User: The target is a PIN domain-containing protein from Halobacteria.

Target sequence: MAEFRRAGDERVNVFVVDDVHLFKHFFDDDEVFDRLKQYYNNHQYRFEVPANEFEELREFLEEHGYGLVDVDVTEEFVVVVKKYTDHPDNIFKESVVQRTINGYNCFLMTDQSAVENAVQQGAIRLTQTDLANPF

Starting minibinder: SRLTVLEFLKLVKERVDVLLEDQEDLVEAVREQVDEAAEEDEEGQKKILKKVLEVLEPVAEKNEDADIIIKGIEKFLEAQ

Here is the predicted structure of the unmutated complex.
């Protein structure tokens, strides 16, 4: 019988902003979802885990086949859009957090596909600007 | 742990029940599709999962929880 999924095959990007571990992901395991739902922010549509609780959750998630990928170079996941201009479709849904600096709306995107989608629609990569990383 | 298509459908129903509880018509529509799946073989169950996508898609532009569930379904279907 073919197996559809192996332990450790699911990767989840995790971003550290202000000492909170932020991630968006659909968890297809009820035990995992039950453990994580206390950390879910239903206004921002993201999980928010304090740093002092994260390593125990990482161990639990890895035991259930979810590998948490700490994103070290967050600048590579940031796109910016000039304030008061049209923004890319889905940019809020595909970002984990947003901040405004110096006349720009800045979006920390969940993955590189989300970055590419935003750039294709006119967003600018942070790394191609003089802006400091706001995250 | 690996999920069969039927197990995944039941999980999707539970996520809809929890995350989209205020969308009463949507919850009922998904429940009706999932209830039909128990009488189907695996290919019929995959077709039902695609119908659940169709039910959720109109809501996803206004509700990020629906969008997240849709992405989970699409990923599951690609792995089949």
């Amino acid at each position: 019988m073919a197996e559809f999924r192996r332990a450790g095959d699911e990767r989840v990007n995790v971003f550290v902003v202000d000492d909170v571990h932020l991630f968006k992901h659909f968890f297809d395991d009820d035990e995992v979802f039950d453990r994580l739902k206390q950390y879910y922010n239903n206004h921002q549509y993201r999980f928010e885990v304090p740093a002092n609780e994260f390593e125990e959750l990482r161990e639990f998630l890895e035991e259930h086949g979810y590998g948490l990928v700490d994103v070290d170079v967050t600048e590579e996941f940031v796109v910016v859009v000039k304030k008061y201009t049209d923004h890319p479709d889905n940019i809020f849904k595909e970002s984990v957090v947003q901040r405004t600096i110096n006349g720009y709306n800045c979006f920390l995107m969940t993955d590189q596909s989300a970055v590419e989608n935003a750039v294709q629609q006119g967003a600018i990569r942070l790394t191609q600007t003089d802006l400091a990383n706001p995250f | 742990s690996r999920l069969t298509v039927l197990e995944f459908l039941k999980l999707v129903k539970e996520r809809v029940d929890v995350l989209l509880e205020d969308q009463e018509d949507l919850v009922e529509a998904v429940r009706e599709q999932v209830d039909e799946a128990a009488e189907e073989d695996e290919e019929g169950q995959k077709k039902i999962l695609k119908k659940v996508l169709e039910v959720l898609e109109p809501v996803a532009e206004k509700n990020e929880d629906a969008d997240i569930i849709i992405k989970g379904i699409e990923k599951f279907l690609e792995a089949q």

Advisor: All structures here are computed models, so the binding outcomes drawn from them are predictions, not measurements.

User: What does phenylalanine in place of the binder's Leu19, in helix 1, do?

Advisor: The starting binder has no reliable placement on the target, so Leu19 has no assignable contacts. Predicted affinity falls. The variant cannot be placed either, leaving the cause unclear, and the start remains the current lead.

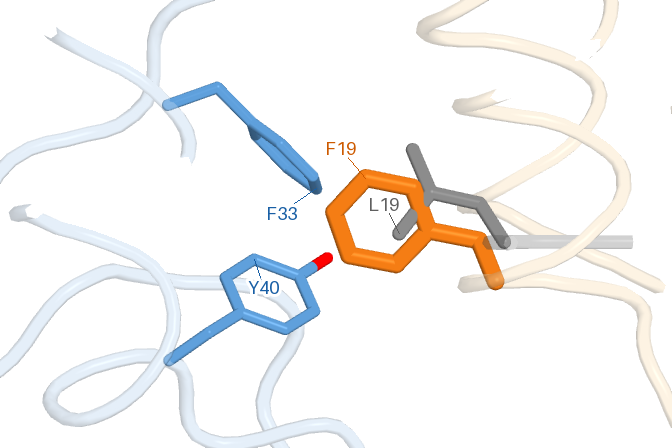
Phenylalanine in place of Leu19, with the old side chain gray, the new one orange and target residues Phe33 and Tyr40 blue. Only one of the repeated predictions is pictured each time, with dashes for its possible hydrogen bonds; the discussion ignores those that don't recur across predictions.

User: And phenylalanine in place of Leu11, on the same helix?

Advisor: Leu11's partners are equally uncertain. The substitution is predicted to impair binding, and no dependable complex emerges to explain why.

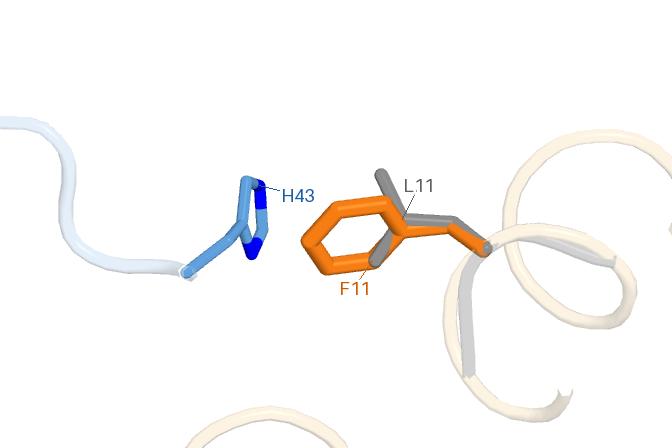
Phenylalanine in place of Leu11, with target His43 and the old binder overlaid on the new pose.

User: What about isoleucine in place of Arg2?

Advisor: This binder loop residue has no established contacts. Predicted affinity falls, and the docking stays unresolved.

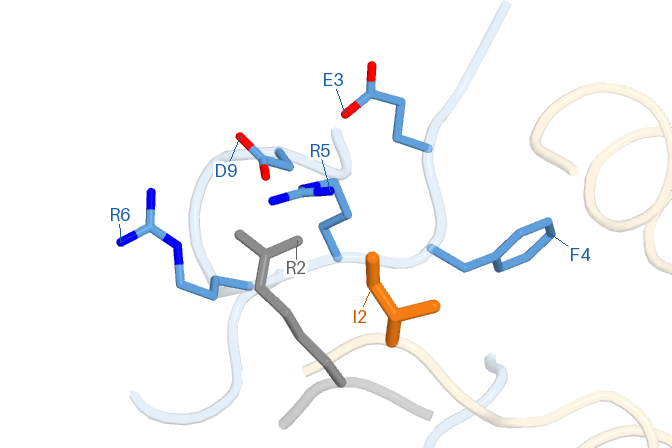
Isoleucine in place of Arg2, with target Glu3, Phe4, Arg5, Arg6 and Asp9.

User: How does asparagine in place of Leu11 fare?

Advisor: Again, the leucine has no known partner. The change is predicted to diminish binding. Both an aromatic and a polar replacement thus trail leucine, with no trustworthy pose to suggest a reason.

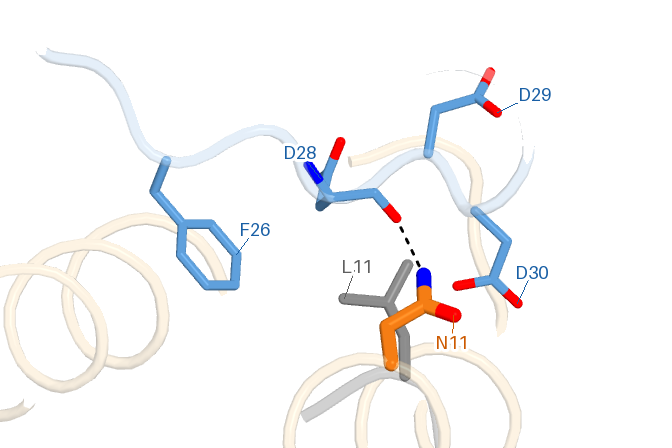
Asparagine in place of Leu11, with target Phe26, Asp28, Asp29 and Asp30.

User: What happens with tryptophan in place of Arg15, in helix 1?

Advisor: What Arg15 touches is undetermined. Predicted affinity falls, and the binder still finds no definite position.

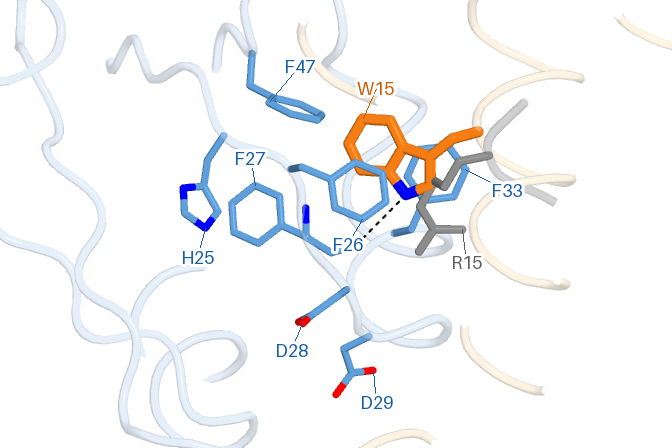
Tryptophan in place of Arg15, with target residues including Phe26, Phe27 and Phe33.

User: And tyrosine in place of Arg15?

Advisor: Compared with that same unplaced arginine, the modelled interface improves greatly. The binder now docks convincingly, with Tyr15 lying against target Phe26 and Phe33 and hydrogen bonding to the backbone of target Phe27. Since tryptophan does not help, an aromatic ring alone seems insufficient; tyrosine's size and hydroxyl probably suit this spot. This becomes the current lead.

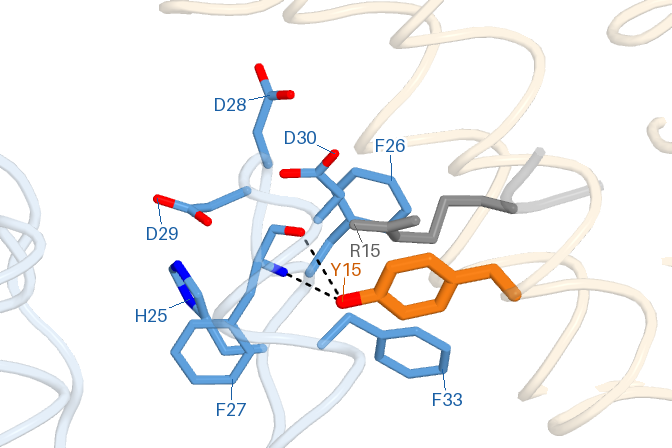
Tyrosine in place of Arg15, with target residues including Phe26, Phe27 and Phe33.

User: On this background, what does phenylalanine in place of Leu19 do?

Advisor: Leu19 now rests against target Phe33 and Tyr40. Predicted affinity falls sharply. The binder loses its defined position, perhaps because the larger, rigid ring cannot fit where leucine does.

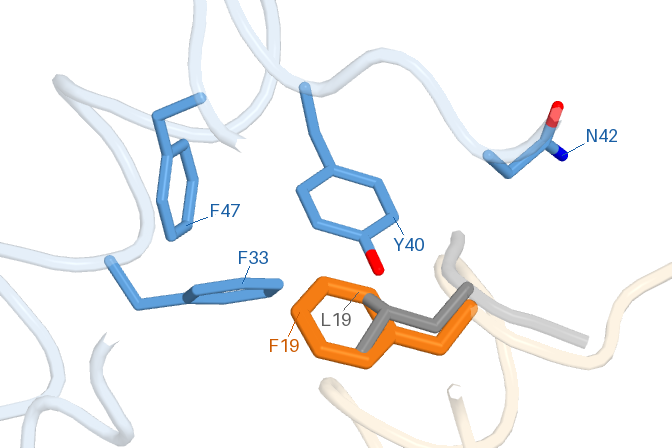
Phenylalanine in place of Leu19, with target Phe33, Tyr40, Asn42 and Phe47.

User: The next round puts histidine in place of Lys75, in helix 4. What follows?

Advisor: Lys75 forms a salt bridge with target Glu10. The substitution is predicted to impair binding severely. Histidine keeps no lasting contact, and binder Ser1 loses its hydrogen bond to target Asp28. Being shorter and mostly uncharged, histidine probably cannot sustain the bridge.

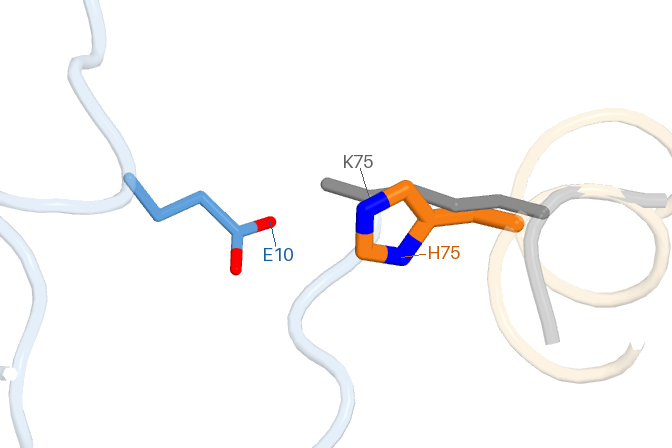
Histidine in place of Lys75, with target Glu10.

User: What about valine in place of Arg2?

Advisor: In the current lead, Arg2 has no consistent target partner. The modelled interface deteriorates. Valine only grazes target Arg5, while binder Ser1 and Phe8 lose contacts with target Asp28, and binder Leu11 with target Asp29. The loop may influence how the start of helix 1 sits.

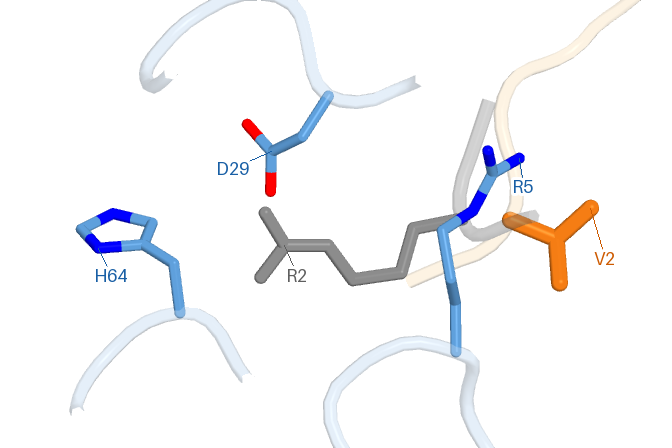
Valine in place of Arg2, with target Arg5, Asp29 and His64.

User: How about tryptophan in place of Glu14, in helix 1?

Advisor: Glu14 leans on target Phe33, close to the similarly negative target Asp34. Predicted affinity falls steeply. No reliable docking remains, so the indole's bulk may outweigh any relief from charge repulsion.

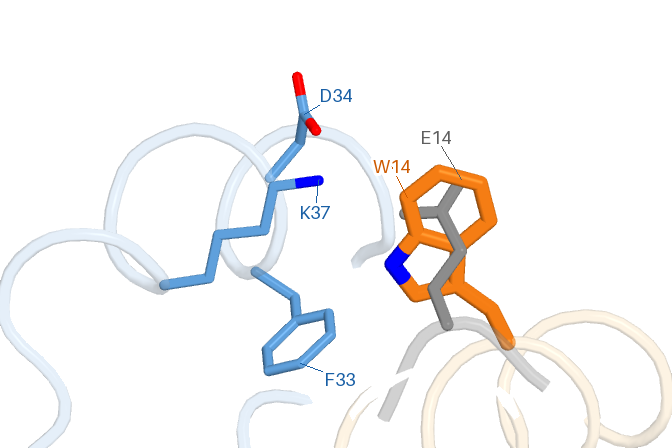
Tryptophan in place of Glu14, with target Phe33, Asp34 and Lys37.

User: And arginine in place of Phe8?

Advisor: Phe8, in helix 1, sits against target Phe26 and Asp28. The change is predicted to diminish binding greatly. The binder's placement becomes uncertain, suggesting that ring packing matters more here than a possible charge pair with the aspartate.

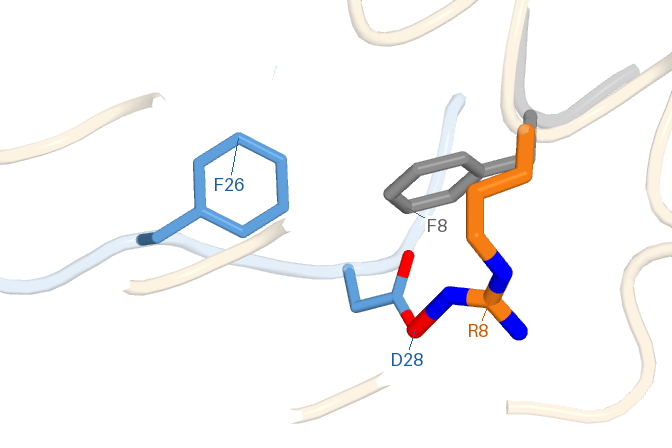
Arginine in place of Phe8, with target Phe26 and Asp28.

User: What does aspartate in place of Val18 do?

Advisor: Val18, further along helix 1, touches target Phe33 and Lys37. The modelled interface deteriorates badly, leaving no credible pose. Burying a carboxylate against the ring probably costs more than the nearby lysine can repay.

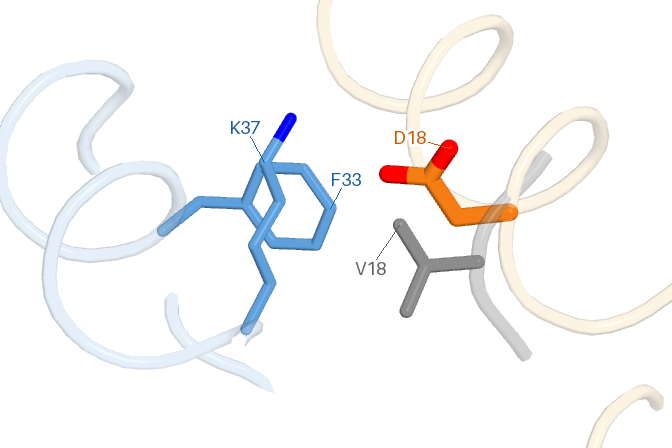
Aspartate in place of Val18, with target Phe33 and Lys37.

User: What about glycine in place of Asp65, in helix 4?

Advisor: Asp65 hydrogen bonds to target Tyr40 and lies against that residue and target Asn42 and Tyr45. Predicted affinity rises. Glycine merely brushes the two tyrosines; elsewhere, binder Leu11 gains contact with target Phe26, while binder Asp67 loses its salt bridge to target Lys93. The contacts do not clearly explain the gain, though removing a charged side chain may let the binder settle better. Gly65 joins Tyr15 in the current lead.

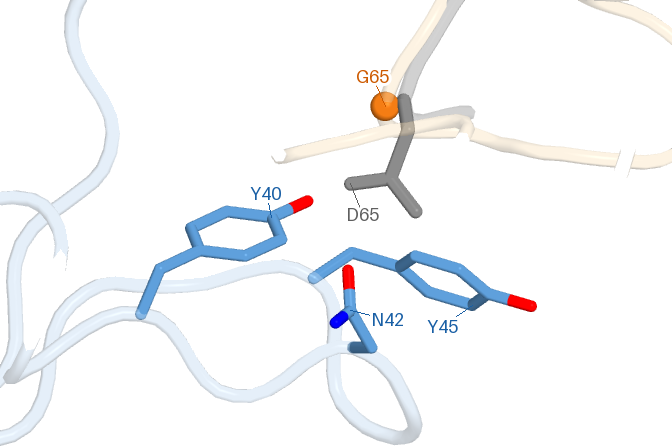
Glycine in place of Asp65, with target Tyr40, Asn42 and Tyr45.

User: How does lysine in place of Glu14 fare?

Advisor: Glu14 still rests on target Phe33. The substitution is predicted to boost binding. Lysine keeps that contact, lies along target Asp30 and forms salt bridges with target Asp30 and Asp34. Binder Asn63 also meets target Tyr45, although binder Leu11 leaves target Asp30 and the backbone of binder Ala60 loses a hydrogen bond to target Lys93. A slender, positive side chain probably matches this acidic patch as neither glutamate nor tryptophan can. Lys14 is carried forward.

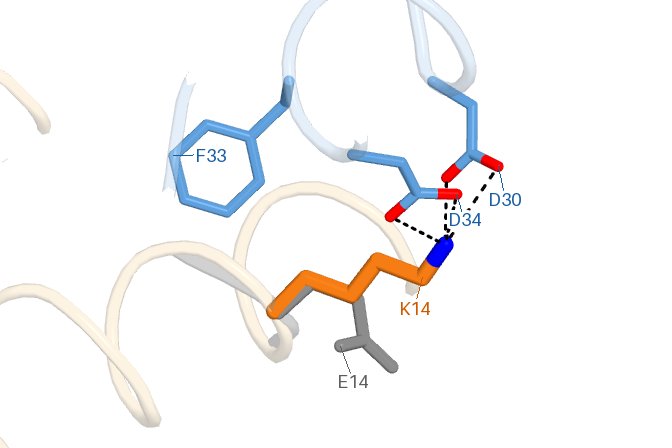
Lysine in place of Glu14, with target Asp30, Phe33 and Asp34.

User: And arginine in place of Ile69, in helix 4?

Advisor: Ile69 makes only glancing contact with target Phe26. Predicted affinity falls heavily, and the complex is no longer well defined. So light a contact hardly explains this; isoleucine may support the binder's own fold, or arginine may intrude on the aromatic patch.

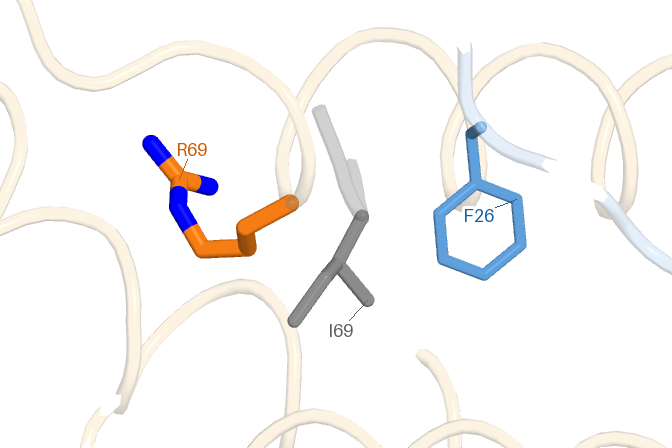
Arginine in place of Ile69, with target Phe26.

User: What happens with valine in place of Asn63?

Advisor: Asn63, in a binder loop, touches target Tyr45. This round's change is predicted to impair binding. Valine holds no persistent contact, and binder Ile68 comes away from target Phe26. A branched side chain may distort the turn into helix 4.

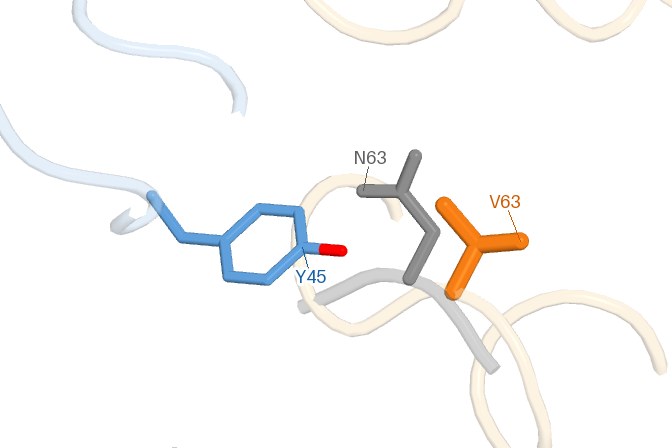
Valine in place of Asn63, with target Tyr45.

User: What about arginine in place of Lys14?

Advisor: Lys14 pairs with target Asp30 and Asp34 and leans on target Phe33. Predicted affinity is essentially unchanged. Arginine keeps both bridges and the ring contact, and binder Leu11 regains target Asp30, but the new side chain sits near the positive target Lys37. Either cation seems to serve, and the current lead keeps lysine.

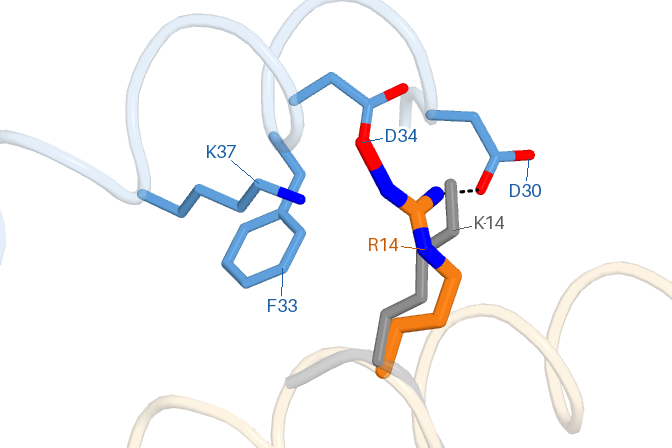
Arginine in place of Lys14, with target Asp30, Phe33, Asp34 and Lys37.

User: Which design ranks best overall?

Advisor: The one combining tyrosine in place of Arg15, glycine in place of Asp65 and lysine in place of Glu14. It has a confidently modelled interface and is predicted to bind far better than the start.

Its sequence: SRLTVLEFLKLVKKYVDVLLEDQEDLVEAVREQVDEAAEEDEEGQKKILKKVLEVLEPVAEKNEGADIIIKGIEKFLEAQ

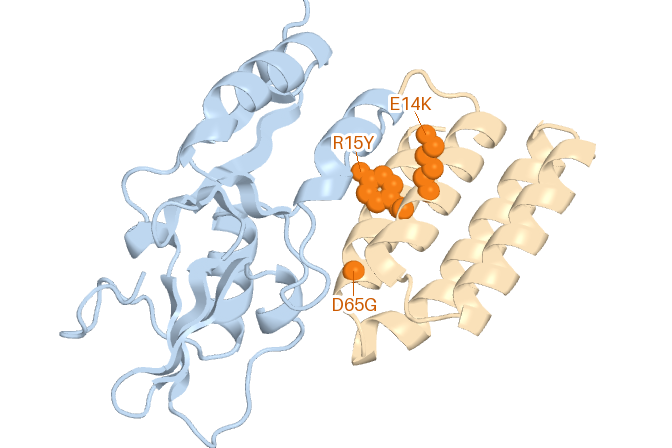
The whole final complex, with the target pale blue, the binder pale orange and side chains that differ from the start as orange spheres.

User: What does this target want from a binder?

Advisor: The predictions favor a helix 1 face fitted to target Phe26, Phe33 and Tyr40. Binder Tyr15 is central, combining ring packing with a hydrogen bond to the target's backbone, and is flanked by hydrophobic Phe8, Leu11, Val18 and Leu19, with Ile68 contributing from helix 4.

Around that core, they favor complementary charges: lysine or arginine at binder position 14 for target Asp30 and Asp34, and lysine at 75 for target Glu10. Binder Glu64 also pairs with target Lys24, though no substitution tests it. Glycine is preferred to aspartate at binder position 65, while Arg2, Asn63 and Ile69 are worth keeping despite little or no direct contact.

The predictions argue against tryptophan at binder positions 14 and 15, phenylalanine at 19, histidine at 75, and charged replacements for the hydrophobic side chains at 8, 18 and 69.